Biochemist: A lone tryptophan marks the site on our target, a LysR substrate-binding domain-containing protein from Erysipelotrichales.

The target is: MKRSDFFTKEHDILHITSNAHTYPLSALNKTELLLRPLSHNNLNTVINGTLFSGNGYEPLNIYLRLQFQDGINEDLLLTPQPVIRHNLDYYEMVRRGRRLQEILNYWLKEIEATAKTAAQPR

The starting minibinder, 76 residues long, is: SALERAERELFEALMRGGSSNEEIIRLLQALDQEIEAVVDEEARRQGMSPEERADRMEELFARALGRVLARYAANQ

Folding the sequences together gives this model.
Amino acid sequence: MKRSDFFTKEHDILHITSNAHTYPLSALNKTELLLRPLSHNNLNTVINGTLFSGNGYEPLNIYLRLQFQDGINEDLLLTPQPVIRHNLDYYEMVRRGRRLQEILNYWLKEIEATAKTAAQPR
Amino acid sequence: SALERAERELFEALMRGGSSNEEIIRLLQALDQEIEAVVDEEARRQGMSPEERADRMEELFARALGRVLARYAANQ
């Protein structure tokens, strides 16, 4: 699984791989990892340090939510097959999601640094 | 090496069979930390973009976990 399976960056534009949507990277407000138990399809659990809801043995889909300005969300499915909490597939998917969050945060910081340099040329 | 030690500790935890979620998470985090150290050393010697660094970390993590799981399977 590669980063390009989910999104790519061209200059300051983020391209979502699954649907070809594009967004200015500066429009990205935050990212979240969401757990969705198959038995509770309408309930998402944020896992940035929070506990899994349910009995702990239910199959889960894990999404990376990209939250953009104006309330637009892109939910990127990280799990090609549902995973069960307490196995290595689950931990591998969570780790992968956090790495994707890290590169997005890095790109945002890079854009902010460039904008500050352009605002203070001397 | 510190990476080999991290792999061995994860392998041993899997072989014991009773490890808690917290222990498995800690061992995976330790593995990630050792991989990051290896990649950062590579970056110091030869330069590396943040994108290349991220891709390299994913590659090495997949290889390290693959070694642990293959060893575990061989002992079943």

How do we judge changes to the binder?

Structural biologist: By comparison with the current lead. All structures and binding effects here are computed, not measured.

Biochemist: Would I25->V, in helix 2, be expected to raise or lower binding?

Structural biologist: The starting binder has no reliable pose, so none of its residues has assignable contacts. Predicted binding falls, and the smaller valine leaves the pose unsettled.

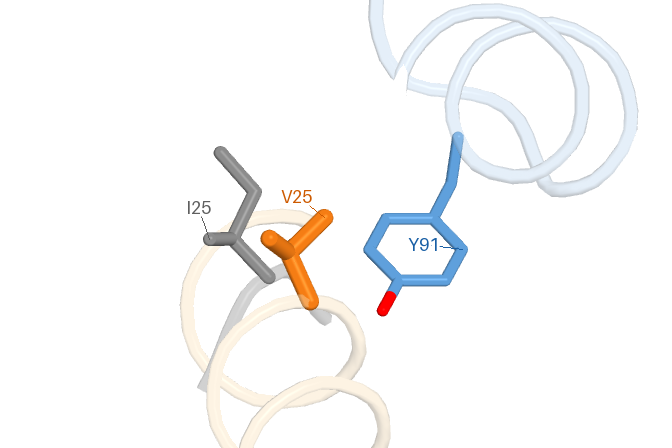
Binder I25->V near target Y91, with the old side chain gray, the new one orange and target residues blue. Throughout, dashed lines are the polar contacts of just the one model drawn; only those that persist from model to model count as bonds in the text.

Biochemist: Are N21->K and D32->Q in helix 2 favourable alongside E51->I and L65->H in helix 3?

Structural biologist: No, they are predicted to be unfavourable. Two acids go, but without a dependable pose I cannot blame charge.

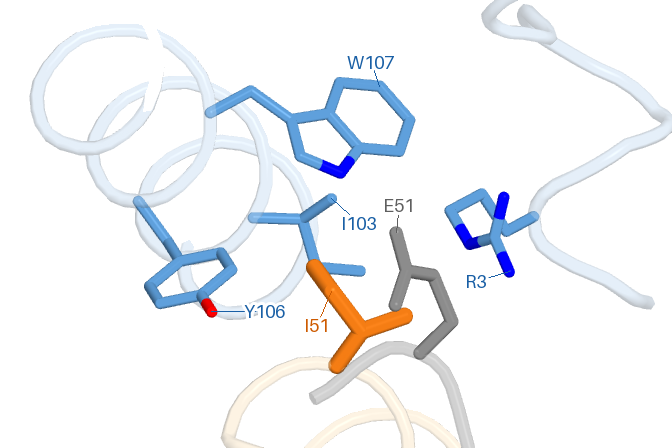
Binder E51->I with target R3, I103, Y106 and W107.

Biochemist: Where does a helix 2 variant with N21->M, I25->Q, L28->R and D32->T land?

Structural biologist: Below the current lead in the predictions, its placement still uncertain. Making two hydrophobic side chains polar may cost packing.

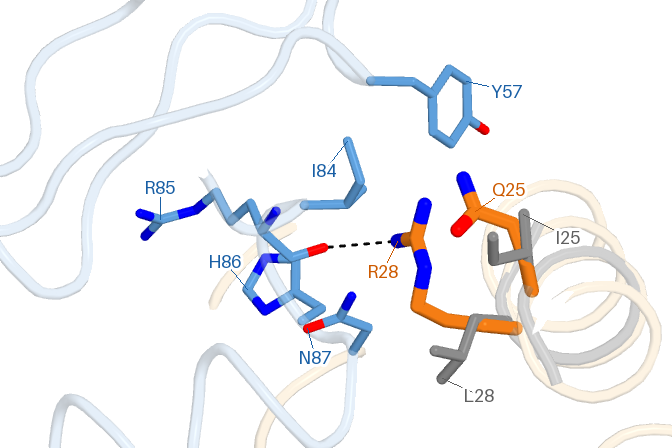
Binder L28->R and I25->Q near target Y57, R85 and H86, with the old binder overlaid on the new pose.

Biochemist: Would M57->E, in helix 3, be expected to raise or lower binding?

Structural biologist: Neither, by prediction. The added acid brings no clear way of docking.

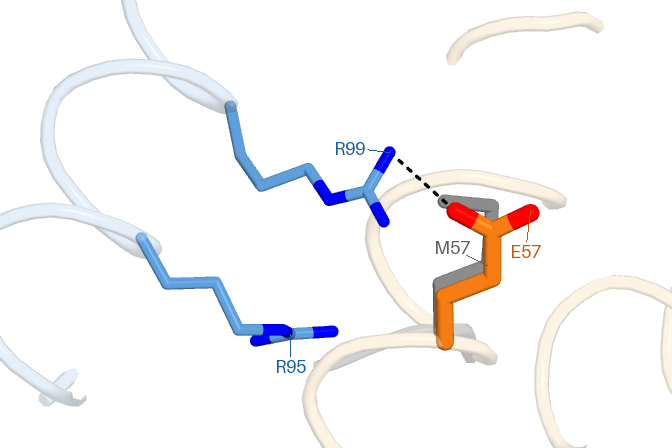
Binder M57->E with target R95 and R99.

Biochemist: Is E51->D with L65->V favourable?

Structural biologist: Unfavourable, as modelled. Both shorten helix 3 side chains while keeping their character, but no trustworthy contacts explain the loss.

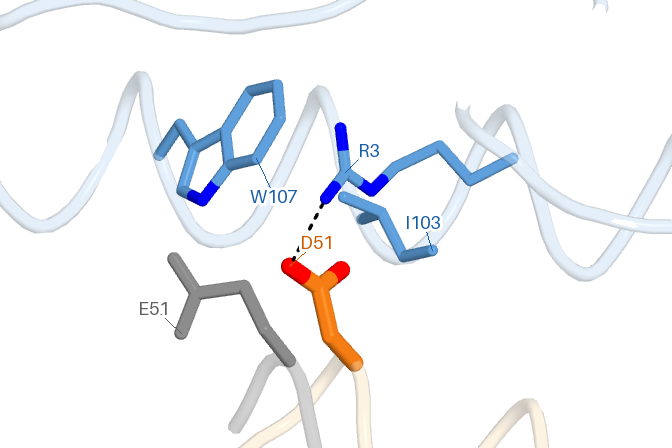
Binder E51->D with target R3, I103 and W107.

Biochemist: Where does D32->V land when joined by P50->T, D55->N and F61->I in helix 3?

Structural biologist: Its predicted place is below the current lead. Two acids and an aromatic ring disappear together, and both pose and cause remain unclear.

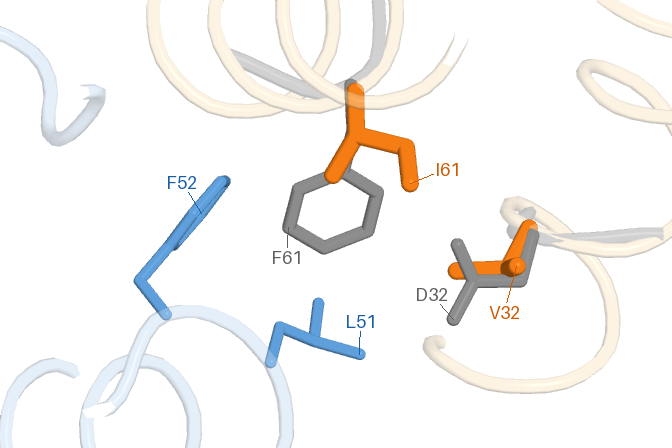
Binder D32->V and F61->I near target L51 and F52, with the old binder overlaid on the new pose.

Biochemist: Is E51->M alone predicted to strengthen or weaken binding?

Structural biologist: Predicted binding is weaker, again without a settled pose. Methionine is similarly long but uncharged, so a carboxylate with glutamate's reach may matter.

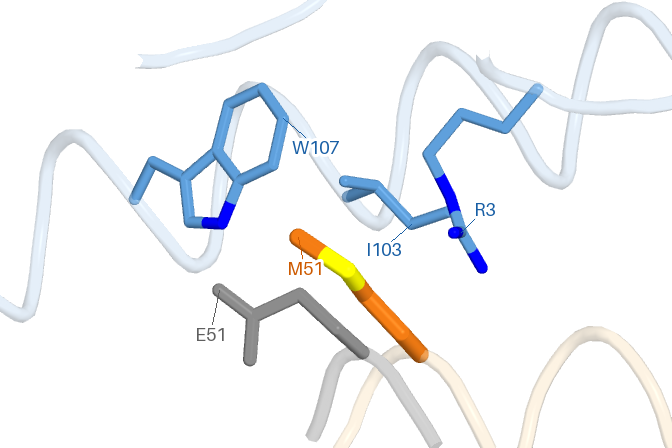
Binder E51->M with target R3, I103 and W107.

Biochemist: Does Q33->A in helix 2 help, paired with M48->R in the following loop?

Structural biologist: No, the pair is expected to hurt. The docking is too uncertain to say why.

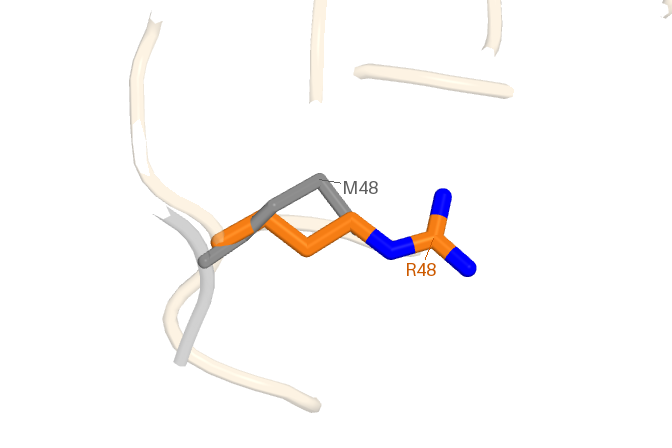
Binder M48->R, with no target residue near enough to draw.

Biochemist: Where do L14->P, in helix 1, and D55->S leave us?

Structural biologist: Below the current lead, computationally, and still without a firm pose. Proline may disrupt the helix, though this step cannot separate that from losing the acid.

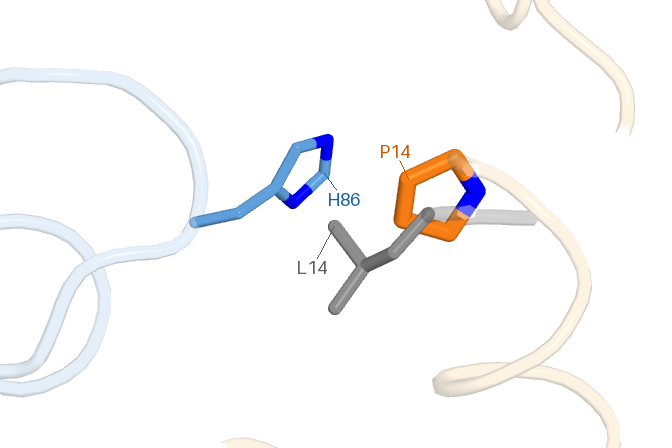
Binder L14->P near target H86, with the old binder overlaid on the new pose.

Biochemist: Would P50->Y, early in helix 3, be expected to raise or lower binding?

Structural biologist: Raise it greatly, by prediction, making this the current lead. A credible pose appears, with Y50 against target I103 and Y106. The broad ring probably gives that hydrophobic patch more to hold than proline does.

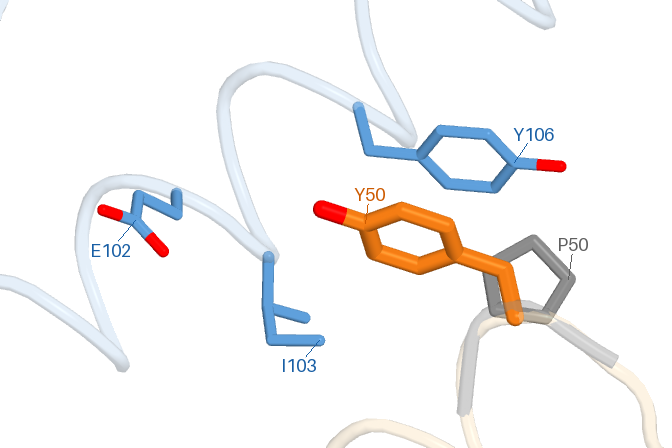
Binder P50->Y with target E102, I103 and Y106.

Biochemist: Is A54->V, one turn along, favourable?

Structural biologist: Binder A54 only grazes target I103. The change is predicted to be about neutral, and is not kept. V54 meets target R99 and I103, while binder E51 gains target I103 and binder D55 gains target R3. However, binder Y50 leaves target I103 and binder N21 leaves target Y91, so the gains may simply offset the losses.

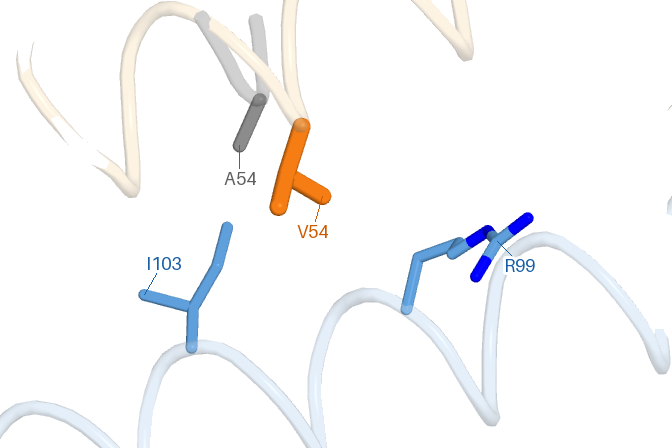
Binder A54->V with target R99 and I103.

Biochemist: Where does E58->P land?

Structural biologist: Binder E58, within helix 3, forms salt bridges with target R95 and R99 and rests against the latter. The variant is modelled far below the current lead. The defined pose vanishes, plausibly because proline both removes the charge and distorts the helix.

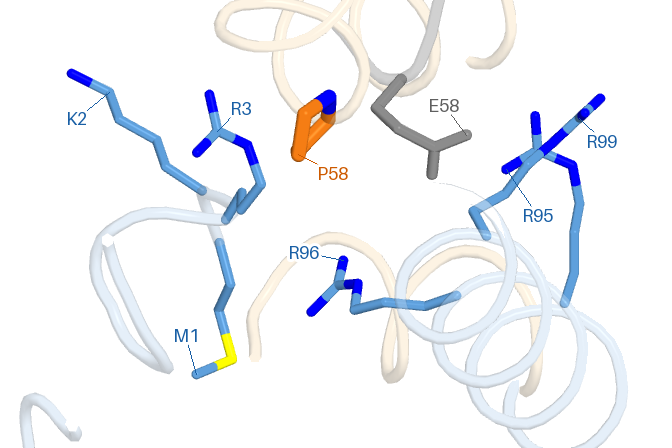
Binder E58->P overlaid on the earlier design's pose, near target R3, R95, R96 and R99.

Biochemist: Would I35->V, in helix 2, with M57->I be expected to raise or lower binding?

Structural biologist: Binder I35 has no lasting target contact, and M57 just brushes target R99. Predicted binding rises sharply, and both changes enter the current lead. V35 stays off the interface, and I57 skims target R95 and R99. Binder E36 gains a salt bridge to that R99, although binder R53 brings a like charge near it. The helices may settle together differently, but neither change can claim the credit alone.

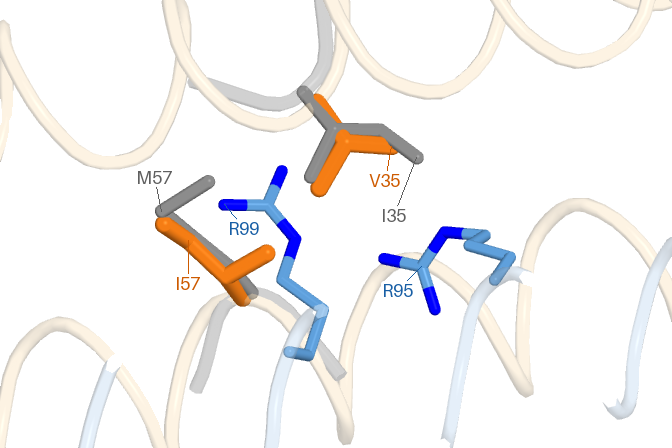
Binder M57->I and I35->V with target R95 and R99.

Biochemist: Is A54->V favourable in this background?

Structural biologist: Binder A54 now sits against target I103. The prediction is unfavourable, so alanine stays. Valine keeps that contact and adds target R99, which does not explain the decline; perhaps its bulk fits awkwardly here.

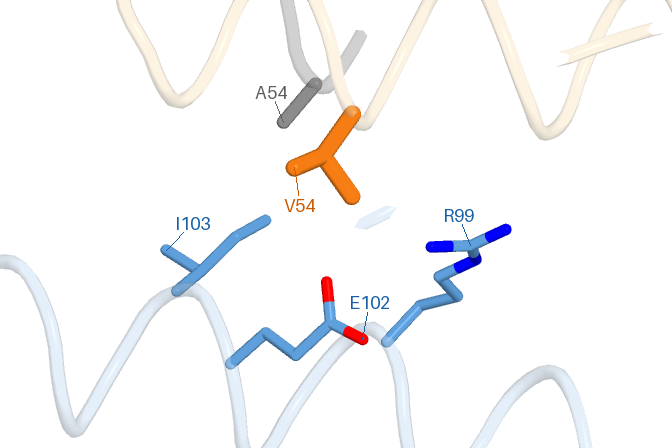
Binder A54->V with target R99, E102 and I103.

Biochemist: Where does Y50->P with L65->V land?

Structural biologist: Binder Y50 lies against target I103 and Y106, and binder L65 against target E92. The computed result is far below the current lead. P50 touches target Y106 and E110, V65 has no steady partner, and binder E58 loses its bridge and packing with target R99. Losing the aromatic ring is a likely cause, given its earlier effect alone, though valine may contribute.

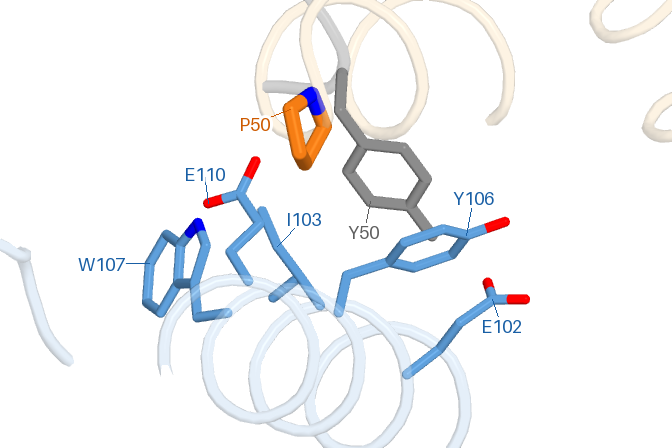
Binder Y50->P with target I103, Y106, W107 and E110.

Biochemist: Would A37->R, A54->V, F61->Y and L65->V together be predicted to raise or lower binding?

Structural biologist: Binder A37, in helix 2, has no regular target partner, while A54, F61 and L65 touch target I103, R95 and E92 respectively. Modelled binding rises, and all four changes join the current lead. Y61 keeps target R95 and both packs against and hydrogen-bonds to target E92. V54 spans target R99 and I103, while binder R37 and V65 make no stable contact.

In helix 2, binder N21 trades packing on target H86 for a hydrogen bond to its backbone. Binder I24 and I25 replace L28 against target L88, and binder D32 stops packing against target R95. The new hydroxyl is an attractive explanation, but no step isolates it.

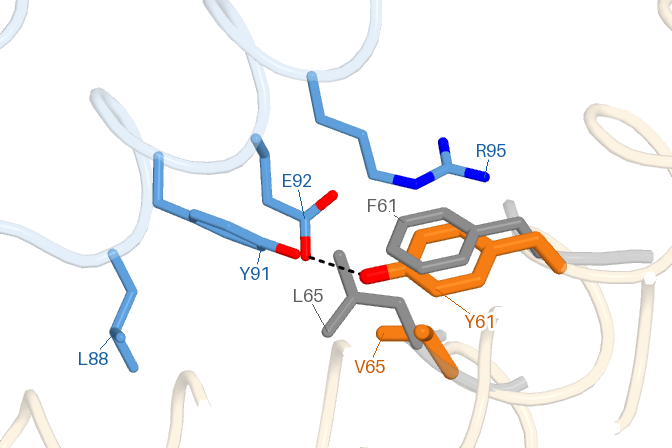
Binder F61->Y and L65->V with target L88, Y91, E92 and R95.

Biochemist: Is the combination of Q33->K, Y50->P, V54->Q and Y61->F favourable?

Structural biologist: Binder Q33 has no consistent contact; Y50 touches target Y106, V54 target R99 and I103, and Y61 target E92 and R95. The set is predicted to be strongly unfavourable. K33 remains unengaged and P50 still meets target Y106. Q54 keeps valine's partners and adds hydrogen bonds to target R3 and the R99 backbone, but F61 loses target E92.

Binder D32 regains packing on target R95, while binder E51 and E58 lose theirs on target I103 and R99 respectively. Like charges also approach: binder E36 nears target E102, and binder R53 nears target R99. These costs, with the lost ring and hydroxyl, probably outweigh the new bonds.

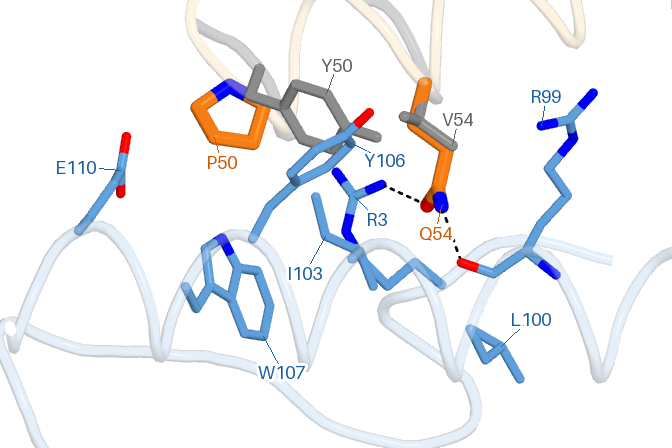
Binder V54->Q and Y50->P with target R3, R99, I103 and Y106.

Biochemist: Which design is best overall?

Structural biologist: The one carrying I35->V, A37->R, P50->Y, A54->V, M57->I, F61->Y and L65->V. It is predicted to bind far better than the start, with a confidently modelled interface.

Its sequence is: SALERAERELFEALMRGGSSNEEIIRLLQALDQEVERVVDEEARRQGMSYEERVDRIEELYARAVGRVLARYAANQ

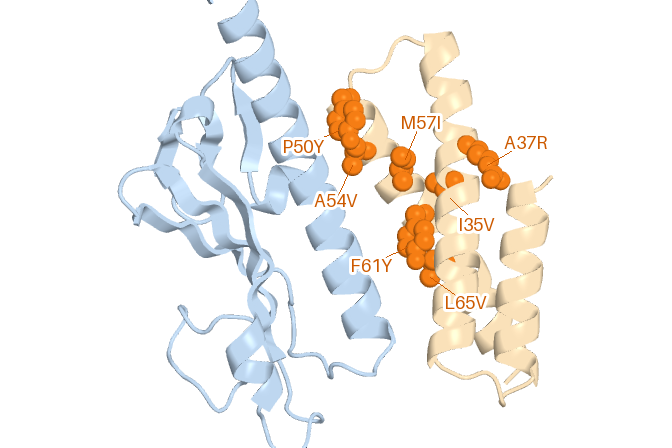
The whole final complex, with the target pale blue, the binder pale orange and side chains that differ from the start as orange spheres.

Biochemist: What does this target want from a binder?

Structural biologist: The predictions favour acids facing its arginines, with hydrophobic packing on either side. Binder D32 and E58 bridge target R95 and R99, binder E36 also bridges target R99, and binder D55 pairs with target R3.

On one side, they favour tyrosine at binder position 50 against target Y106, the clearest single gain, beside binder E51, which lies along target R3, I103 and W107 and hydrogen-bonds to the tryptophan. On the other, binder I24, I25, L28 and Q29 cover target L88 and Y91, while binder N21 and Y61 hydrogen-bond to the target's H86 backbone and E92 respectively.

Valine at binder position 54 is neutral or harmful alone, so extra contact need not mean better predicted binding. The predictions argue against proline at binder positions 50 and 58, trimming binder I25 and replacing binder E51.